Tuning a nanobody against a Granulicella response regulator receiver protein

The starting design is a nanobody that sits with all three CDR loops against a largely helical face of its target, a response regulator receiver protein from Granulicella. All structures and binding effects described here come from computation, and none has been measured.

Target sequence: MKILIVDDELVVARTLSLIFEKHGFEVTTAYSAGEALIAAMSQVPDLVICDIDMPGRDGVDLMLDLGRELPGCPILVLTGLYGSLGRVQDTAKGLRQKVQILTKPCQPAELLREAGTMLKTA

Starting nanobody: QVQLVESGGGLVQVGGSLRLSCVVSGSVSEYDAMGWYRQAPGKRREMVADIYIDDVTDYAGSVKGRFTISRDNAKKTSYLQMNNVKPEDTGVYYCRLILWDDYWGQGTQVTVSS

Computed backbone of the complex, before any changes:
Amino acid sequence: MKILIVDDELVVARTLSLIFEKHGFEVTTAYSAGEALIAAMSQVPDLVICDIDMPGRDGVDLMLDLGRELPGCPILVLTGLYGSLGRVQDTAKGLRQKVQILTKPCQPAELLREAGTMLKTA
Amino acid sequence: QVQLVESGGGLVQVGGSLRLSCVVSGSVSEYDAMGWYRQAPGKRREMVADIYIDDVTDYAGSVKGRFTISRDNAKKTSYLQMNNVKPEDTGVYYCRLILWDDYWGQGTQVTVSS
């Protein structure tokens, strides 16, 4: 199972990558919404895990891009911003793929469990 | 809830050593990466060192070979051993939990004097 992890912060993306690789997932990382879309189009992942807080084009922009270009690809959104939650929920309602939202702080065990559930039902 | 408390800062002479500690209280996974960052007056906060799962470490070029990050998962504690300190190392040192949120401590002042 392939996972694309998207976070503009290298240390966060690398931390998430190590966690999922340790649990047997094949992981690709991207550090911007634009880079993420290119990677997803090149090699379609089984799940995209995306942090919302990215400079320039944010995670909501990526959700819209994925909804347009890869409507069969499930998205797990990570958000710690209350203002962003409403935007994320509204955007998710308009998408055809499965979208789940985890609010921070969230333990790595919960993240792994949710990702596993989404991969089983995708 | 998670709280981070730094300690061990203070005045240190050029070429000297200092050890910083950061205790994390609350629910923390063994998968969390920990880091140390610093901020000099008028400058942005910069990475000093990170420690990942499997104890893989990464360092800023300016401290490599002089500083060592470590952790004790049983005590939920991160350490920064600062050796051969330079005036440029002066600043407020913050510990960080890397994953999810920017969980920062209050900071501890390190001042390098001649």
């Amino acid at each position: 199972m392939k996972i694309l992890i998207v976070d503009d912060e290298l240390v966060v993306a690398r931390t998430l990558s190590l966690i999922f690789e340790k649990h047997g997932f094949e992981v690709t990382t991207a550090y911007s919404a634009g880079e993420a879309l290119i990677a997803a189009m090149s090699q379609v992942p089984d799940l995209v895990i995306c942090d919302i807080d990215m400079p320039g084009r944010d995670g909501v922009d990526l959700m819209l891009d994925l909804g347009r270009e890869l409507p069969g690809c499930p998205i797990l959104v990570l958000t710690g911003l209350y203002g962003s939650l409403g935007r994320v929920q509204d955007t998710a309602k308009g998408l055809r793929q499965k979208v789940q939202i985890l609010t921070k702080p969230c333990q790595p065990a919960e993240l792994l469990r949710e990702a596993g559930t989404m991969l089983k039902t995708a | 809830q998670v709280q981070l408390v730094e300690s061990g800062g203070g005045l240190v002479q050029v070429g000297g050593s200092l050890r910083l500690s950061c205790v994390v209280s609350g629910s923390v996974s063994e998968y969390d990466a920990m880091g140390w960052y610093r901020q000099a007056p008028g400058k942005r906060r910069e990475m000093v060192a990170d420690i990942y799962i499997d104890d893989v470490t990464d360092y800023a070029g300016s401290v490599k070979g002089r500083f060592t990050i470590s952790r004790d998962n049983a005590k939920k504690t991160s350490y920064l051993q600062m050796n051969n300190v330079k005036p440029e190392d002066t600043g407020v040192y913050y510990c960080r939990l890397i994953l999810w949120d920017d969980y920062w401590g209050q900071g501890t002042q390190v001042t390098v004097s001649s």

Residues are numbered sequentially along each chain, not by an antibody scheme. CDR1 lies near target I19, K22, H23 and P108, and CDR2 rests on the helix carrying V11, R14 and L18. CDR3 runs from target E9 across V12, T15 and L16 to L78 and the loop around P105. Each variant carries one nanobody mutation and is compared with the incumbent, the best design so far.

1. What does Y52L do in CDR2, where the tyrosine lies against target V11, R14 and L18? Predicted binding is about the same, so the starting design stays. Leucine keeps only the contact with R14, which suggests that the ring's wider coverage of the helix is dispensable here.

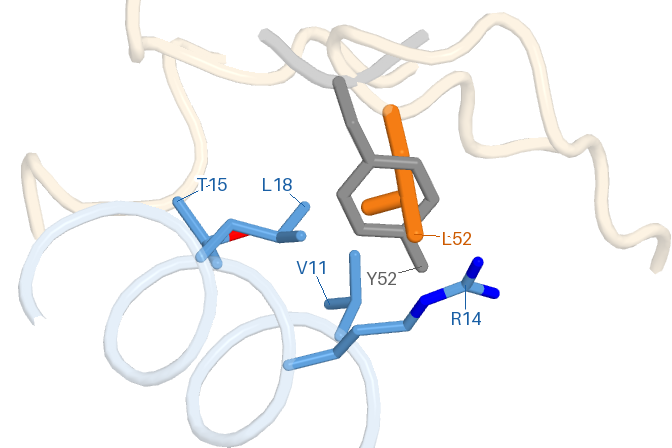
Close-up of Y52L with target V11, R14, T15 and L18, showing the old side chain in gray, the new one in orange and target residues in blue. Dashes in these pictures mark polar contacts in a single prediction; only those that persist from model to model count as bonds in the text.

2. How does R96G fare, given that this CDR3 arginine forms a salt bridge with target E9? It is predicted to weaken binding and is dropped. The variant cannot be placed reliably on the target. Glycine has no side chain to pair with E9, and the lost bridge is a likely cause.

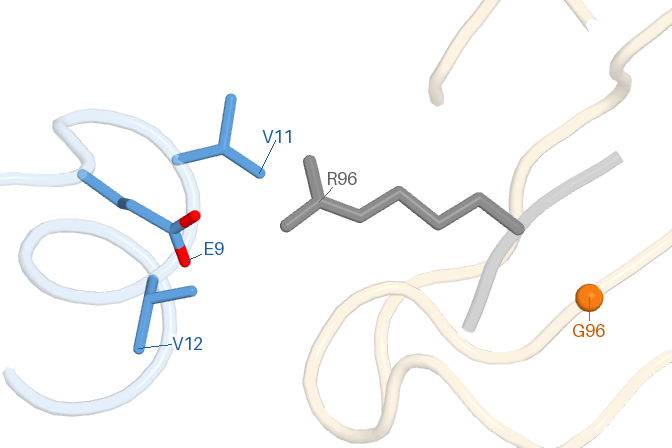
R96G, shown with target E9, V11 and V12.

3. What about R96L, which puts leucine in place of the same partner of target E9? Binding is predicted to weaken greatly, and R96 stays. Again no dependable pose emerges. Leucine offers bulk without charge, so it probably leaves E9 uncompensated close to the nanobody's own acidic D102.

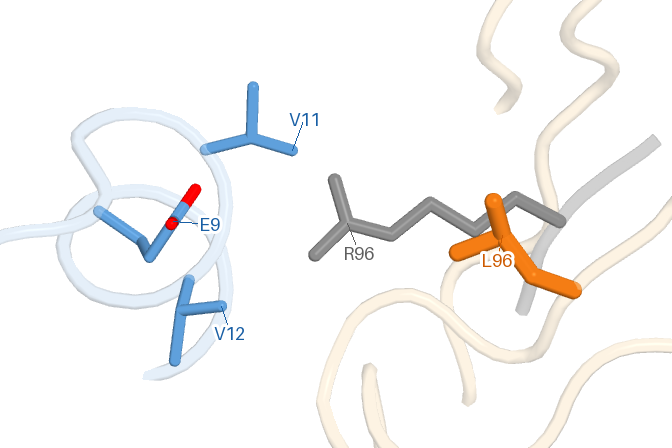
R96L beside target E9, V11 and V12.

4. What follows from Y103F, at a CDR3 tyrosine that touches target P105? The prediction is essentially unchanged, and the mutation is not kept. F103 has no consistent contact with the target, while nanobody D32 picks up one with target P108. Neither the hydroxyl nor this contact with P105 seems to matter much.

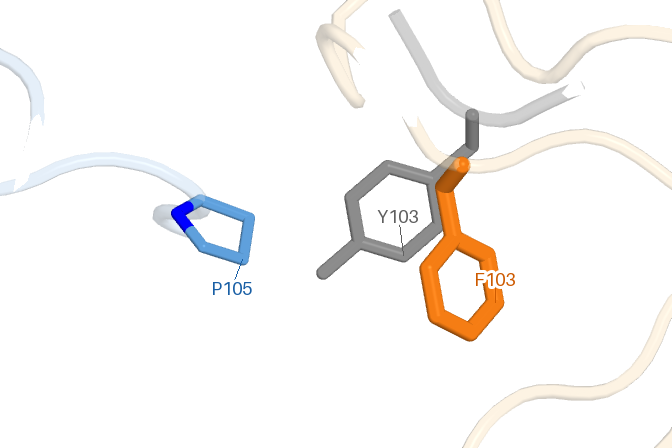
Y103F, drawn with target P105.

5. How does I98F play out in CDR3, where isoleucine nestles against target V11 and V12? This variant is predicted to weaken binding sharply and is set aside. Its position on the target is uncertain, so no new contacts can be described. A rigid ring may be too large for the space beside these valines.

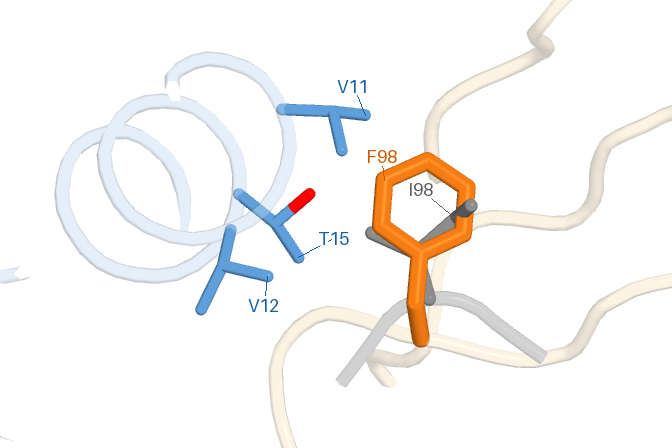
I98F laid onto the earlier design's pose, with target V11, V12 and T15.

6. What happens with Y31S, at the CDR1 tyrosine that touches target I19, K22, H23 and P108 and hydrogen-bonds to H23? The mutation is predicted to weaken binding, so Y31 remains. No trustworthy pose is found. Serine retains a hydroxyl but is probably too short to span the surface that the ring covers.

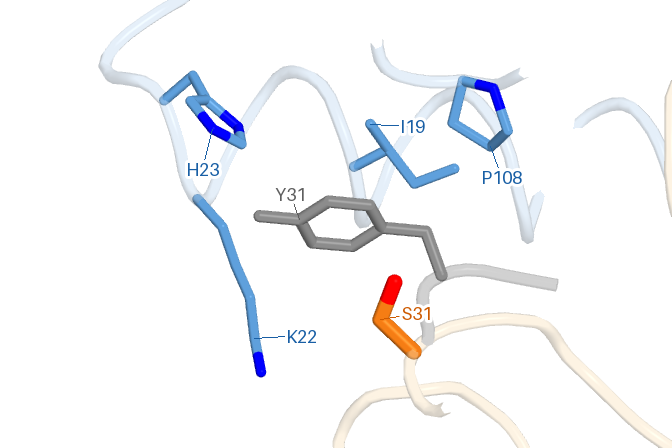
Y31S among target I19, K22, H23 and P108.

7. Where does L99Y lead, replacing a CDR3 leucine that rests on target T15 and L16? It too is predicted to weaken binding, and the incumbent stands. The modelled complex is too uncertain to show what tyrosine touches. Its added length or its polar hydroxyl may sit poorly on this largely nonpolar patch.

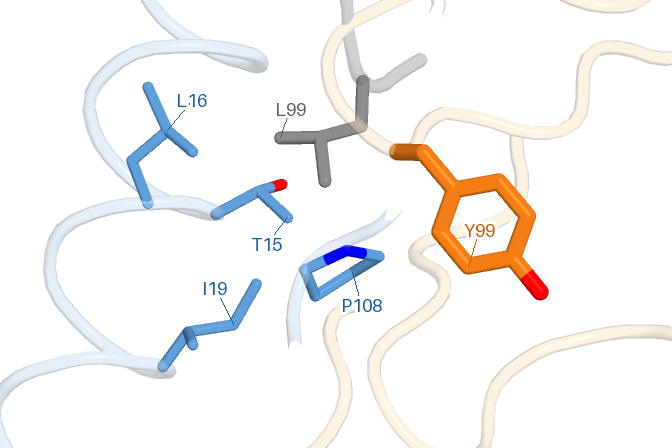
L99Y with target T15, L16, I19 and P108.

8. What comes of I98H, another substitution for the isoleucine against target V11 and V12? Predicted binding weakens, and the variant is discarded. It has no well-defined placement on the target. Histidine, like phenylalanine, brings a flat ring, suggesting that this spot suits a compact aliphatic side chain.

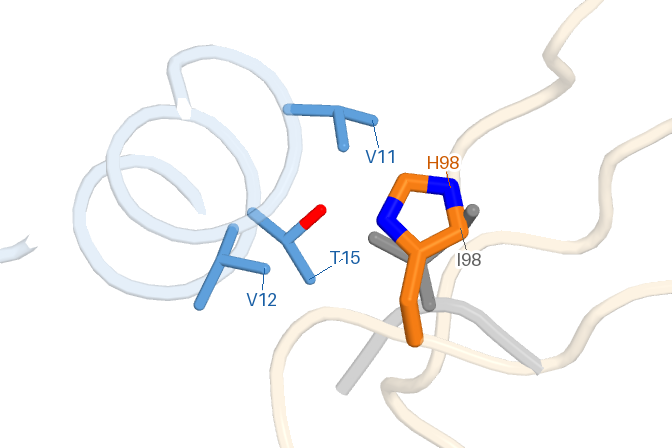
I98H superimposed on the earlier design's pose, near target V11, V12 and T15.

9. What is the effect of I53M, where the CDR2 isoleucine touches only target L18? It is predicted to strengthen binding, and this variant becomes the incumbent. Methionine keeps L18 and also reaches target I19 and K22. Its longer, flexible chain probably follows the helix surface better, enough to offset nanobody Y31 no longer packing against K22 and H23, and nanobody D50 leaving V11.

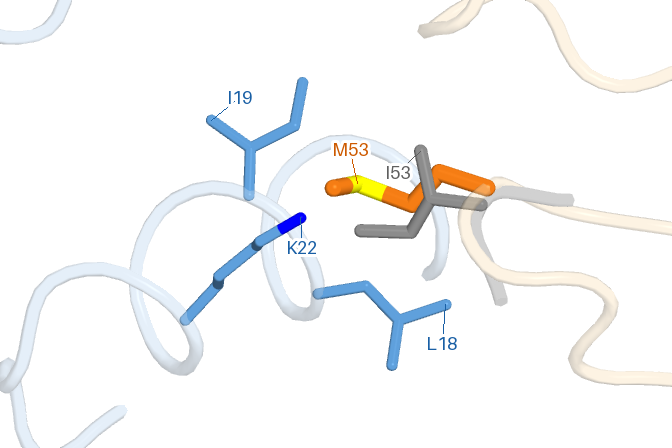
I53M alongside target L18, I19 and K22.

10. With M53 in place, how does Y52R behave, at a tyrosine now touching target V11, R14, T15 and L18? Binding is predicted to weaken severely, so Y52 is retained. The variant yields no credible pose. Arginine would bring a positive charge next to target R14 and onto nonpolar V11 and L18, a plausible double penalty.

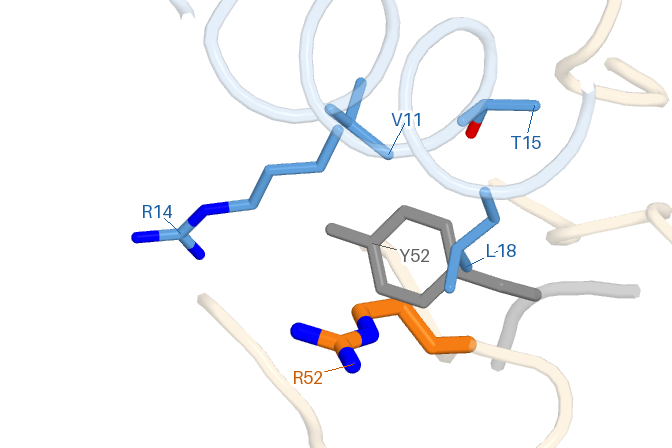
Y52R with target V11, R14, T15 and L18.

11. And Y52F, which removes just the hydroxyl from that tyrosine on target V11, R14, T15 and L18? Predicted binding holds about level, and the incumbent stays. Phenylalanine keeps all but T15. Elsewhere, nanobody E30 gains a salt bridge to target K22 and Y31 engages target H23, while M53 loses target I19 and the bridges from nanobody D54 to K22 and D58 to R14 disappear. These shifts may cancel, and the hydroxyl appears unnecessary.

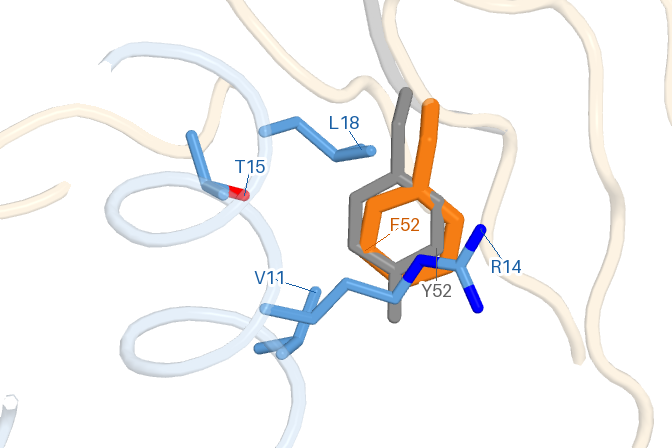
Y52F against target V11, R14, T15 and L18.

12. What does Y52L do alongside M53, where the tyrosine covers target V11, R14, T15 and L18? Once more there is little predicted change, and it is not adopted. Leucine holds R14 and L18, while nanobody D50 touches V11, E30 pairs with target K22 and Y31 packs against target H23. An aromatic ring seems optional at this position.

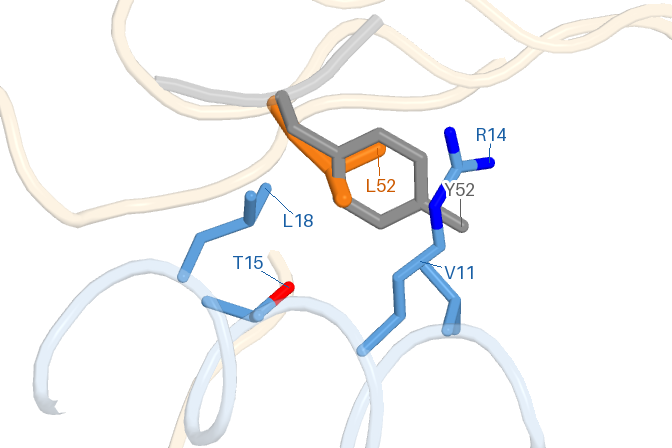
Y52L with target V11, R14, T15 and L18 drawn around it.

13. How does R96K compare, swapping the arginine that bridges to target E9 for another basic residue? It is predicted to weaken binding and is not carried forward. Lysine makes no lasting target contact, and the nanobody shifts. Its W100 loses target L16, L78 and K104, although Y31, D32 and L99 each gain contact. Charge alone seems insufficient, and arginine's reach and forked tip are probably what hold E9.

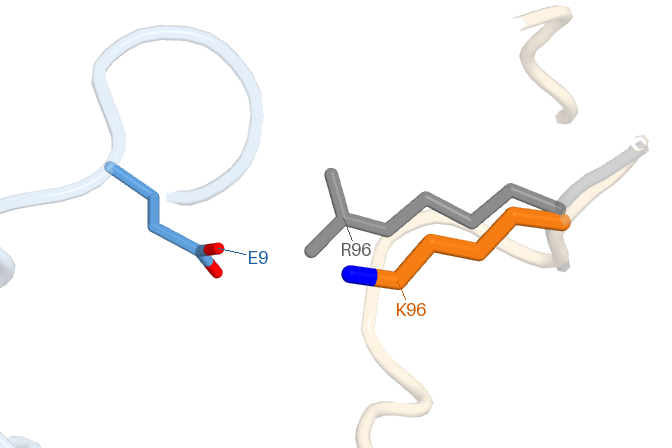
R96K and target E9, with the old binder laid onto the new pose.

14. What of Y52I, at the tyrosine lying across target V11, R14, T15 and L18? The variant is predicted to weaken binding, leaving the incumbent in place. Isoleucine touches only T15 and L18, and the pose moves. Nanobody Y31 loses target I19 and P108 and M53 loses L18, while D32 and L99 gain contact. Since leucine is tolerated, branching close to the backbone may be the trouble. The tolerated replacements also all keep R14, which isoleucine does not.

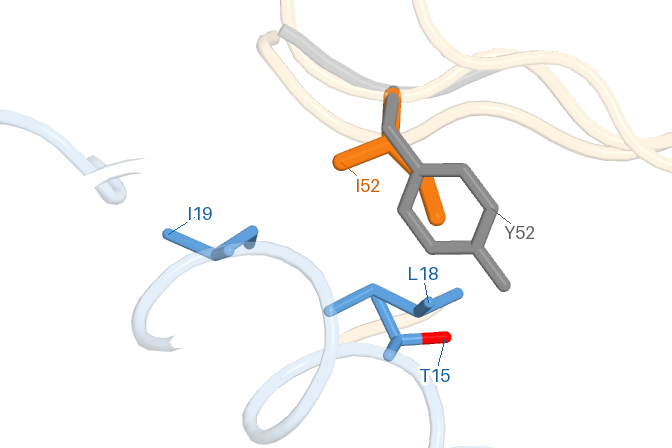
Y52I with target T15, L18 and I19, the old binder superimposed on the new pose.

15. What results from I98V, shortening an isoleucine that in the incumbent touches target V11? It is predicted to strengthen binding greatly and gives the new incumbent. Valine touches the same V11, so the contacts do not explain the gain. Relief of crowding is one possibility, consistent with the poor predictions for both ring side chains here.

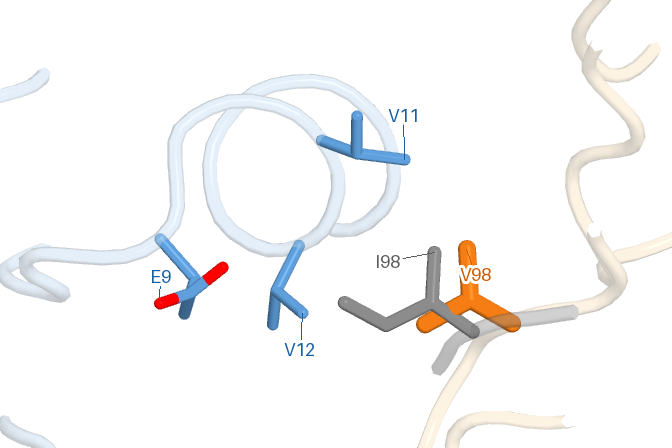
I98V near target E9, V11 and V12.

16. How does V56F turn out, at a CDR2 valine resting on target L18? Predicted binding weakens, and V56 stays. The ring lies against target R14 instead, and the nanobody repositions. Its S29 and Y31 gain contacts, but Y52 leaves target T15 and the salt bridges from D54 to target K22 and D58 to R14 are lost. The extra bulk probably pushes CDR2 out of place.

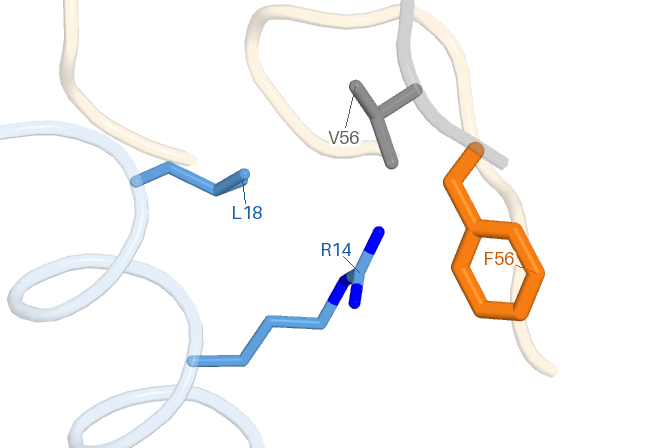
V56F with target R14 and L18.

17. What does L99F bring, where the incumbent's leucine touches just target T15? The mutation is predicted to strengthen binding and is kept. Phenylalanine spreads over target T15, L16 and I19, likely filling this patch better, though nanobody Y52 loses T15 and M53 loses target K22. The contrast with L99Y points to tyrosine's hydroxyl as the problem, but that variant was made before I53M and I98V, so the comparison is imperfect.

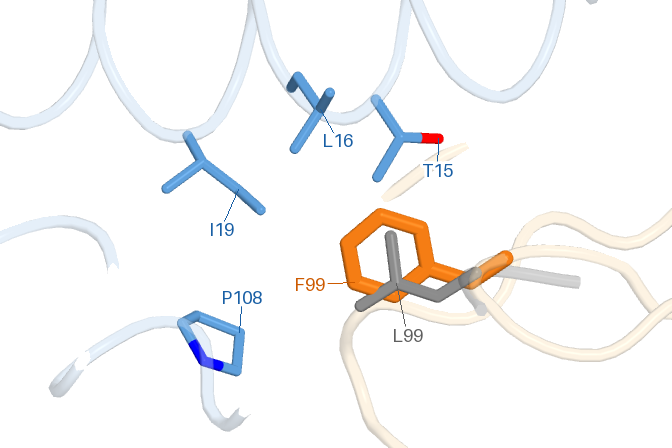
L99F with target T15, L16, I19 and P108.

The best design overall combines I53M, I98V and L99F. It is predicted to bind far more strongly than the starting design, and its interface is modelled with confidence.

Final nanobody: QVQLVESGGGLVQVGGSLRLSCVVSGSVSEYDAMGWYRQAPGKRREMVADIYMDDVTDYAGSVKGRFTISRDNAKKTSYLQMNNVKPEDTGVYYCRLVFWDDYWGQGTQVTVSS

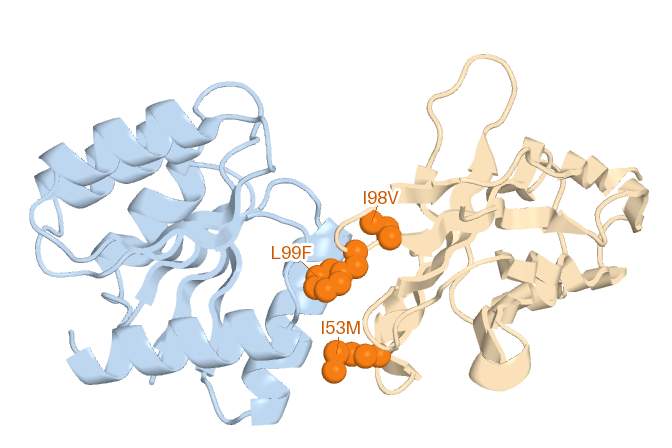
The whole final complex, with the target in pale blue, the nanobody in pale orange and side chains that differ from the start as orange spheres.

For this target, the predictions favor closely fitted nonpolar side chains along the helix from V11 to I19. On the nanobody, that means a small valine at 98 against target V11, phenylalanine at 99 over T15, L16 and I19, and flexible methionine at 53 on L18 and I19. Position 52 accepts tyrosine, phenylalanine or leucine. Position 31 prefers tyrosine to serine against target I19 and P108, and 56 prefers valine to phenylalanine beside L18. Nanobody W100, never mutated, contacts target L16, L78, K104, P105 and C106 and hydrogen-bonds to the C106 backbone.

Charged pairs flank these contacts. Arginine at 96 is favored over every replacement tried, lysine included, as the partner for target E9. Nanobody D54 and D58 pair with target K22 and R14, though one variant loses both bridges with little predicted cost. Nanobody D102 remains near the like-charged E9, with its effect untested. The predictions argue against rings at 98, tyrosine at 99, arginine or isoleucine at 52, and giving up R96.